User: What surface does this minibinder cover on its target, a bacterial ferredoxin?

Target sequence: MAIDKVWRDDDINTCVACKICQSFAPRVFKVFDKMIVMPGVDYDKYENEIREAVESCPTGIIKIEHK

Starting binder: SNEFERYLRLIEKRMKIVAAKIARKKGLSLSQVEPEIIVWVDKKGEKWALVILFYFDNNGKAIRLMVVKKPASTFSERDAEEIMRRLDEVARRN

The predicted pose of the binder on its target:
């Protein structure tokens, strides 16, 4: 299933800057003071890594949408 | 609680020792081995602890050595003991 969108949903909780998502998918997630989703990335190339990041985010704020 | 904070301080002390051992064994700088304990309160009011230990190899690849998330409300002496046992195992295996 192709990934269309990836975003941080701050309505659910806040990012605690743990870097777990970056450790799974460093091309997609970068953590400064909080995590950002990098623009211009072919998310399908990193589908498994993105799913691992979603499952592992301690505050559950990473969302994906399929095409 | 007082006990929860005491357990986290014990874990933090052990993590720093383990991080230093791993850095020496792998020839990494201390800044490449990142022990961290994060405590937060979620939007539902529940308090959490996250215990994490990473290292970054010389190519910048992150290696997750330990990631443990526990609610503070049920954090027990047994949880702390298990975390510290896992830290010692990480030190032996790396």
């Amino acid at each position: 299933m192709a990934i269309d969108k990836v975003w941080r949903d701050d309505d659910i909780n806040t990012c605690v800057a743990c870097k777990i998502c970056q450790s799974f998918a460093p091309r997609v997630f970068k953590v400064f003071d909080k995590m950002i989703v990098m623009p211009g990335v072919d998310y399908d190339k990193y589908e498994n890594e993105i799913r691992e990041a979603v499952e592992s985010c301690p505050t559950g704020i990473i969302k994906i949408e399929h095409k | 609680s007082n006990e929860f904070e005491r357990y986290l301080r014990l874990i933090e002390k052990r993590m720093k020792i383990v991080a230093a051992k791993i850095a020496r064994k792998k020839g990494l700088s201390l800044s490449q081995v990142e022990p961290e304990i994060i405590v937060w309160v979620d939007k539902k009011g529940e308090k959490w602890a996250l215990v994490i230990l990473f290292y970054f190899d010389n190519n910048g690849k992150a290696i997750r050595l330990m990631v443990v998330k526990k609610p503070a409300s049920t954090f027990s002496e047994r949880d702390a003991e298990e975390i510290m046992r896992r830290l010692d195992e990480v030190a032996r295996r790396n």

Model: It covers a patch of loops and adjoining helix. The target's Val16, Cys18, Ile20 and Pro58 form a largely nonpolar middle, with the loop from Asp10 to Asn13 on one side and the helical Ser23 and Phe24 on the other. The binder lays a three-stranded sheet across this patch. All the structures here come from models, and the effects on binding are calculated from them, not measured.

User: What happens when the binder gets the substitution Asp42His?

Model: It comes out far behind the starting design in the prediction. Asp42, on the binder's first strand, only grazes the target's Asn13, yet with histidine there the binder cannot be placed reliably. So faint a contact does not explain the size of the loss.

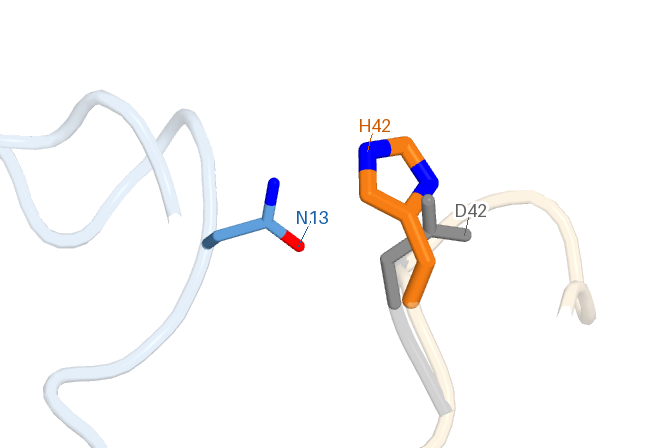
Asp42His laid onto the earlier pose near the target's Asn13, with the old side chain gray, the new one orange and target residues blue. Dashes in these pictures mark polar contacts in a single prediction; the text counts only contacts that most of the models share.

User: What about Leu10Glu?

Model: It is predicted to be harmless, but brings no gain, so the starting design stays. Position 10 lies in the binder's first helix, where neither leucine nor glutamate keeps in touch with the target.

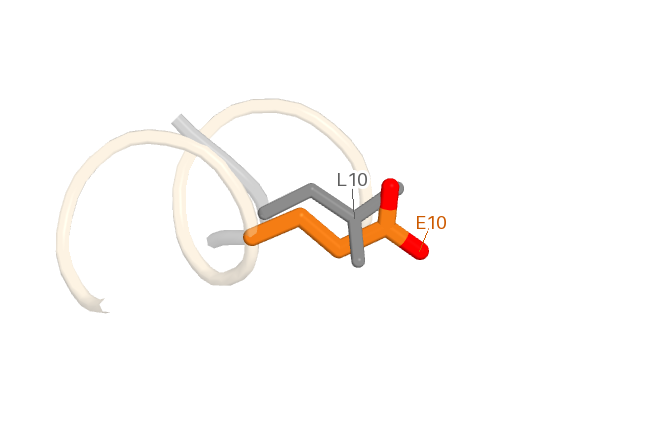
Leu10Glu, with no target residue close enough to draw.

User: And Glu5Leu, in the same helix?

Model: The calculation has no real preference, and Glu5 stays. Trading a charge for a nonpolar side chain probably matters little here because neither one engages the target.

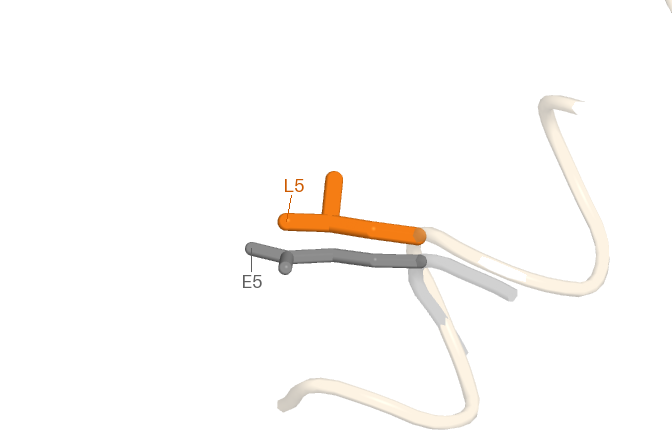
Glu5Leu, too far from the target for any of its residues to appear.

User: How does Asp42Tyr fare?

Model: It is strongly disfavored by the calculation. Aspartate's light touch on the target's Asn13 gives way to a complex with no dependable arrangement. Like histidine, tyrosine adds a ring and removes a negative charge, so either size or charge could be responsible.

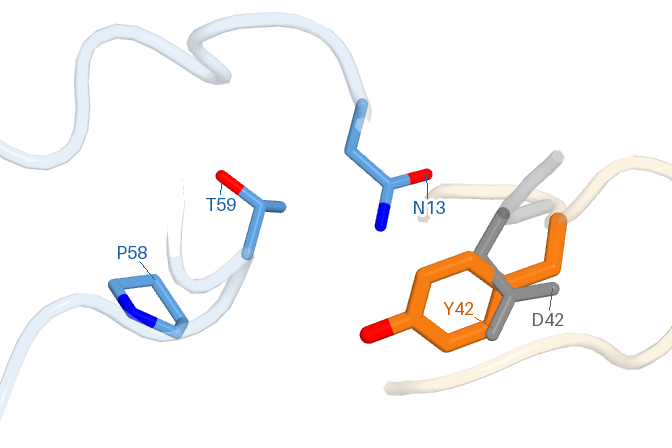
Asp42Tyr laid onto the earlier pose, with the target's Asn13, Pro58 and Thr59.

User: What does Arg64Phe do?

Model: It is expected to reduce affinity greatly. Arg64, on the binder's third strand, hydrogen-bonds to the side chain and backbone of the target's Ser23 and rests against that serine and Phe24. Phenylalanine is rigid and cannot donate those bonds, which may be why no convincing bound position emerges.

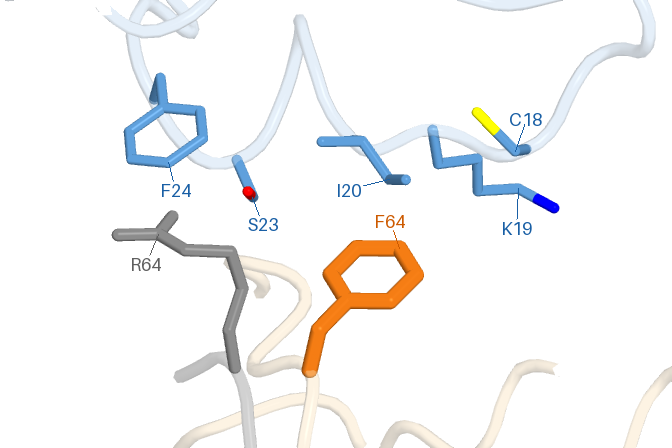
Arg64Phe beside the target's Ile20, Ser23 and Phe24.

User: The next step is Leu50Tyr. How does it compare?

Model: It comes out ahead in the prediction and becomes the best design so far. On the binder's second strand, leucine lies against the target's Cys18, Ile20 and Pro58. Tyrosine keeps Pro58 and reaches the target's Ser56, touching it and hydrogen-bonding to its backbone. Nearby contacts shift too: the binder's Ile38 and Ile52 pick up the target's Ile20, while its Phe54 moves from Ile20 to Phe24. The ring, the hydroxyl or this resettling could account for the gain.

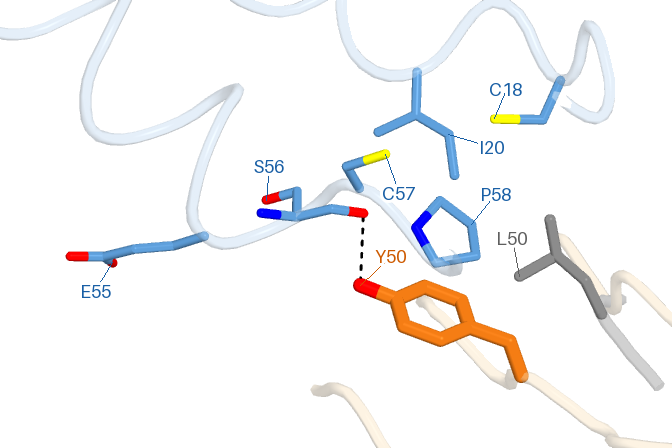
Leu50Tyr among the target's Cys18, Ile20, Ser56 and Pro58.

User: With Tyr50 in place, what does Val67Asn do?

Model: It is predicted to be helpful and is carried forward. Valine, on the third strand, has no lasting contact with the target, whereas asparagine hydrogen-bonds to the backbone of the target's Glu55. The amide seems to make an idle position useful, even though the binder's Ile38 lets go of the target's Ile20.

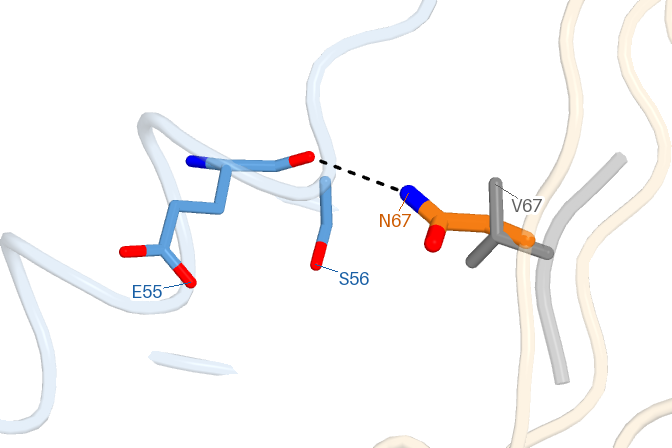
Val67Asn next to the target's Glu55 and Ser56.

User: And Trp40Leu?

Model: That is far inferior by the score. Trp40 spreads from the binder's first strand over the target's Val16, Pro58 and Thr59, and with leucine the docking becomes uncertain. The smaller side chain probably cannot bridge these loops as the broad indole ring does.

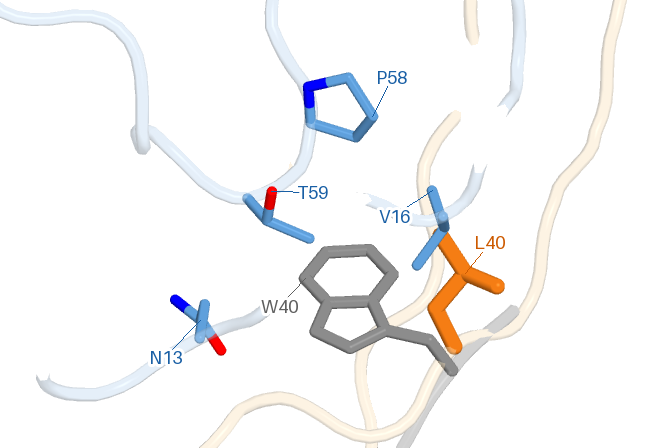
Trp40Leu laid onto the earlier pose, with the target's Asn13, Val16, Pro58 and Thr59.

User: What is the result for Asp42Glu?

Model: It is predicted to be very harmful. Where aspartate brushes the target's Asn13, glutamate leaves the binder without a trustworthy placement. It keeps the charge and adds just one methylene, so charge alone is not enough. Aspartate's short length or its effect on local backbone shape may matter, though the contacts do not settle this.

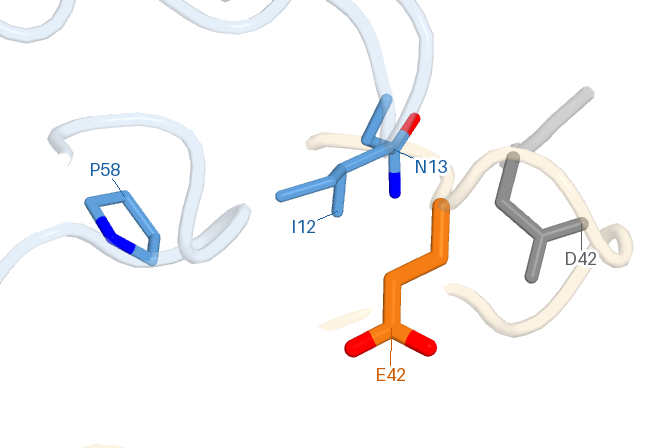
Asp42Glu near the target's Ile12, Asn13 and Pro58.

User: What happens with Tyr50Phe?

Model: It comes out level in the prediction, so Tyr50 stays. Phenylalanine gives up the hydrogen bond to the backbone of the target's Ser56 but sits against Ser56, Cys57 and Pro58, and the binder's Ile52 also meets that serine. This suggests that the ring matters more than the hydroxyl.

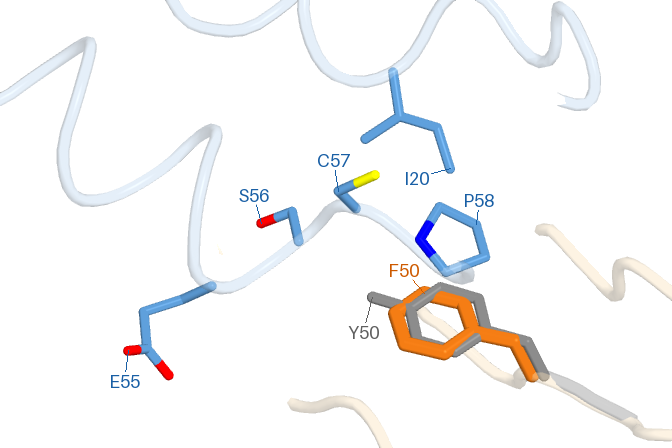
Tyr50Phe with the target's Ser56, Cys57 and Pro58.

User: How about Ile38Val?

Model: This step is expected to enhance affinity, and it gives the best design so far. On the binder's first strand, isoleucine touches the target's Cys18, while valine touches Pro58 instead. Both are beta-branched and suit a strand, and the shorter one may let the sheet settle more comfortably in this design.

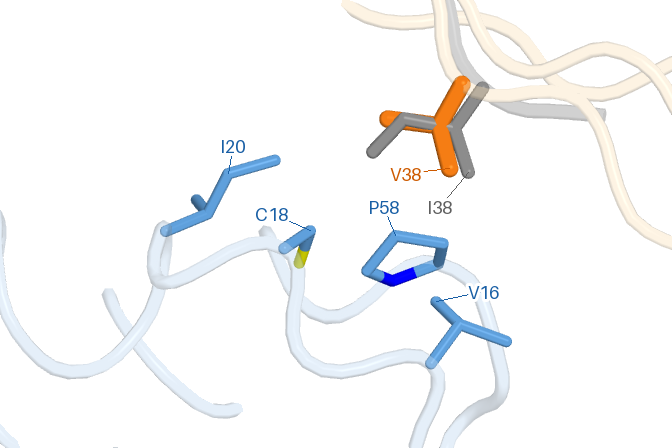
Ile38Val facing the target's Val16, Cys18, Ile20 and Pro58.

User: And Tyr50Met?

Model: The calculation disfavors it. Methionine still reaches the target's Ser56 and Pro58, but lacks tyrosine's hydrogen bond to the Ser56 backbone. Since phenylalanine loses that bond at no cost, the likelier problem is a flexible chain replacing a flat ring.

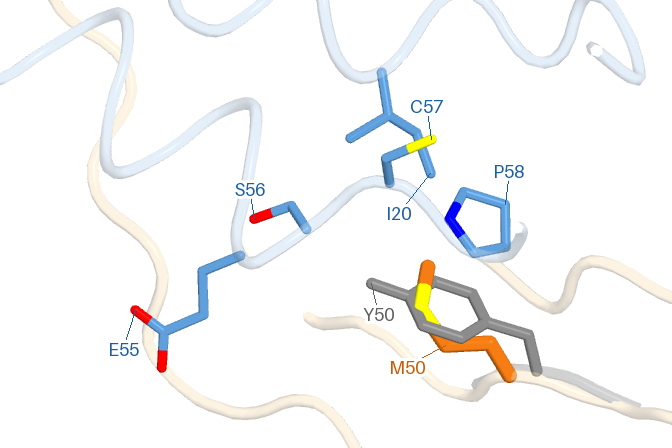
Tyr50Met beside the target's Ile20, Ser56 and Pro58.

User: What does Ile63Tyr do?

Model: It falls far behind in the prediction. Ile63, on the binder's third strand, scarcely reaches the target's Phe24, and tyrosine holds no contact with the target. The neighboring binder residue, Arg64, loses a hydrogen bond it has by now formed to the backbone of the target's Glu52. The harm may therefore be indirect, with the larger side chain disturbing the strand.

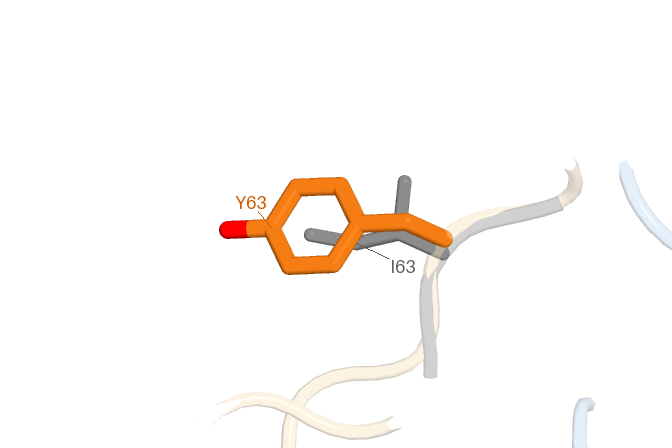
Ile63Tyr with the old binder laid onto the new pose and no target residue near enough to show.

User: How does Lys43Glu turn out?

Model: A large reduction in affinity is expected. From a binder loop, Lys43 hydrogen-bonds to the backbone of the target's Asp10 and Asp11 and leans on Ile12. With glutamate, no reliable complex is modelled. A carboxylate cannot donate those bonds and is probably repelled by this acidic loop.

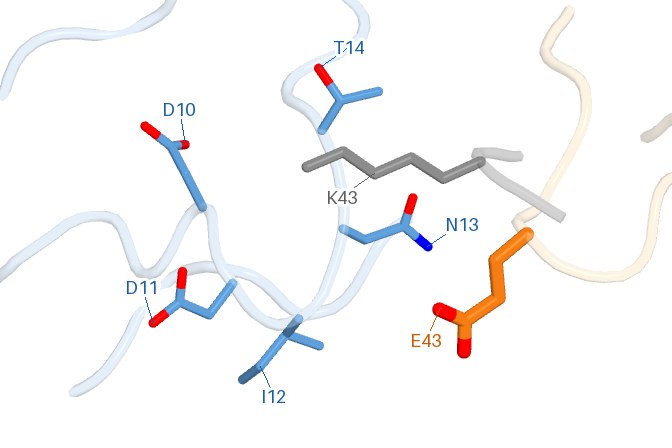
Lys43Glu at the target's loop from Asp10 to Thr14.

User: What about Glu36Met?

Model: It is superior by the score and is kept. Glutamate, on the first strand, only skims the target's Cys18 and Ile20, whereas methionine settles against Ile20. A nonpolar side chain plausibly suits that hydrophobic spot better than a charge does. The binder's Trp40 also gains a hydrogen bond to the target's Asn13.

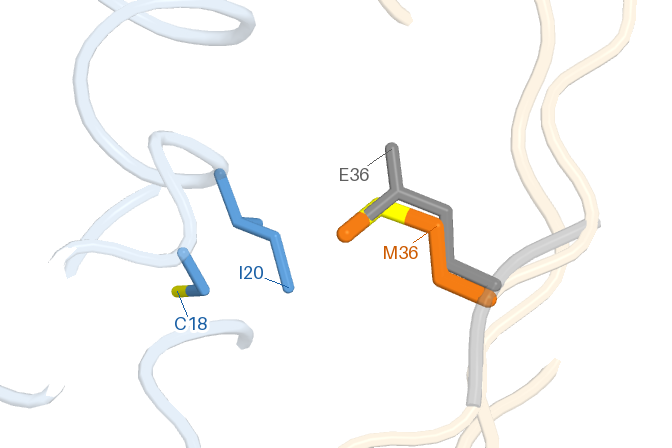
Glu36Met near the target's Cys18 and Ile20.

User: And Met36Leu, from there?

Model: Predicted affinity is essentially unchanged, so Met36 stays. Leucine covers the target's Ile20 as methionine does, and the binder's Tyr50 now touches it too. The binder's Ile52 leaves the target's Ser56, and the bond from Trp40 to the target's Asn13 disappears. That points to nonpolar contact, more than that bond, as the benefit at position 36.

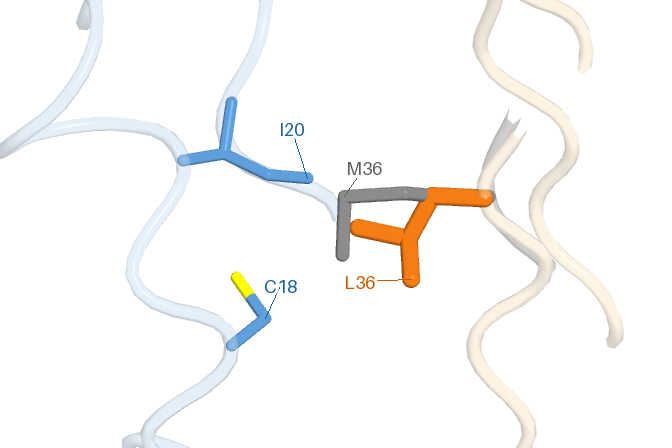
Met36Leu alongside the target's Cys18 and Ile20.

User: How does Tyr50Gln compare?

Model: It comes out behind in the prediction. Like tyrosine, glutamine hydrogen-bonds to the backbone of the target's Ser56 and touches Pro58. Elsewhere the binder gains some contacts, including a bond from its Lys69 to the backbone of the target's Cys57, while its Trp40 loses the target's Asn13 and Val16. Keeping the Ser56 bond is apparently not enough, which again argues for an aromatic ring.

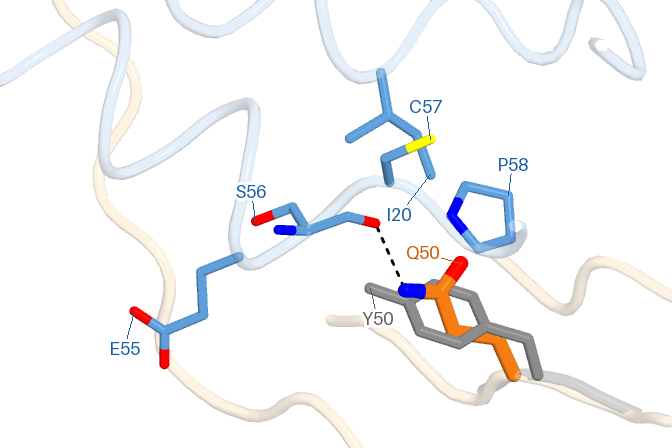
Tyr50Gln with the target's Ser56, Cys57 and Pro58.

User: What happens with Arg64Met?

Model: It is predicted to be harmful. In the best design so far, Arg64 has different partners from those at the start: it forms salt bridges with the target's Glu52 and Glu55 and hydrogen-bonds to Ser56 and the Glu52 backbone, while still lying against Phe24. Methionine touches Phe24 and Ser56 but makes none of the polar links, and the binder's Asn67 loses its bond to the target's Glu55. Arginine's charged tip seems to be what is missed.

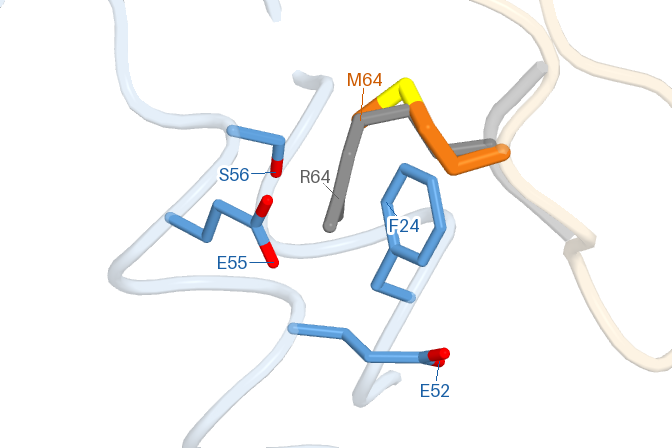
Arg64Met among the target's Phe24, Glu52, Glu55 and Ser56.

User: And Val38Ile?

Model: The two are about equal by the score, so Val38 stays. Contact moves from the target's Pro58 back to Cys18. Valine's earlier advantage does not reappear, perhaps because the binder now carries Met36 nearby, but the contacts leave the difference unexplained.

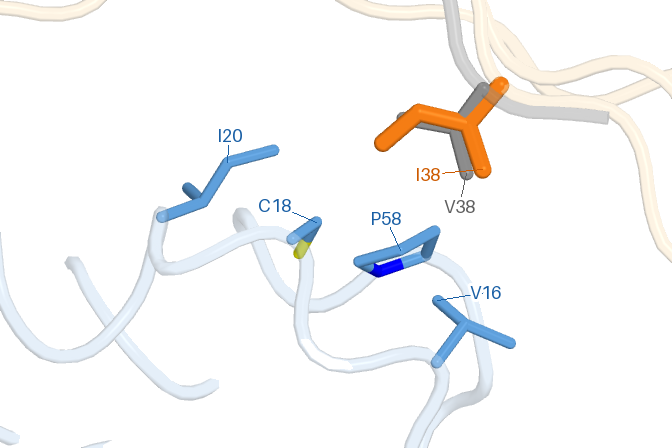
Val38Ile facing the target's Val16, Cys18, Ile20 and Pro58.

User: Which design is best overall?

Model: The one combining Glu36Met, Ile38Val, Leu50Tyr and Val67Asn. It comes out far ahead of the start in the prediction, and its interface is modelled with confidence.

Final binder: SNEFERYLRLIEKRMKIVAAKIARKKGLSLSQVEPMIVVWVDKKGEKWAYVILFYFDNNGKAIRLMNVKKPASTFSERDAEEIMRRLDEVARRN

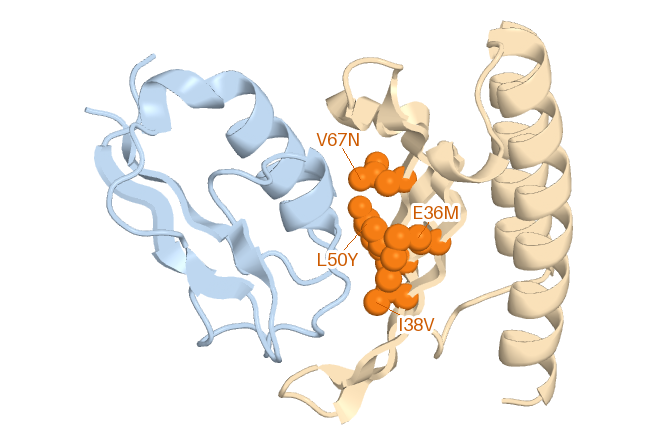
The whole final complex, with the target pale blue, the binder pale orange and the side chains that differ from the start as orange spheres.

User: So what does this target want from a binder?

Model: The predictions favor a sheet with a nonpolar center and polar edges. In the center, they favor the binder's Trp40 across the target's Val16, Pro58 and Thr59, and tyrosine or phenylalanine at binder position 50 against the target's Ser56 and Pro58. Methionine or leucine at position 36 suits the target's Ile20. Valine suits position 38, though isoleucine does as well in the final setting.

At the edges, they favor the binder's Lys43 by the target's acidic Asp10 and Asp11, its Arg64 by the target's Glu52 and Glu55, and its Asn67 reaching the Glu55 backbone. The substitutions tried at binder helix positions 5 and 10 make little computed difference.

On the binder, the predictions argue against replacing Trp40 with leucine, giving up the ring at position 50, leaving glutamate at 36, reversing the charge at 43 or making 64 nonpolar. They also disfavor enlarging Asp42 or putting tyrosine at 63, even though both positions hardly meet the target.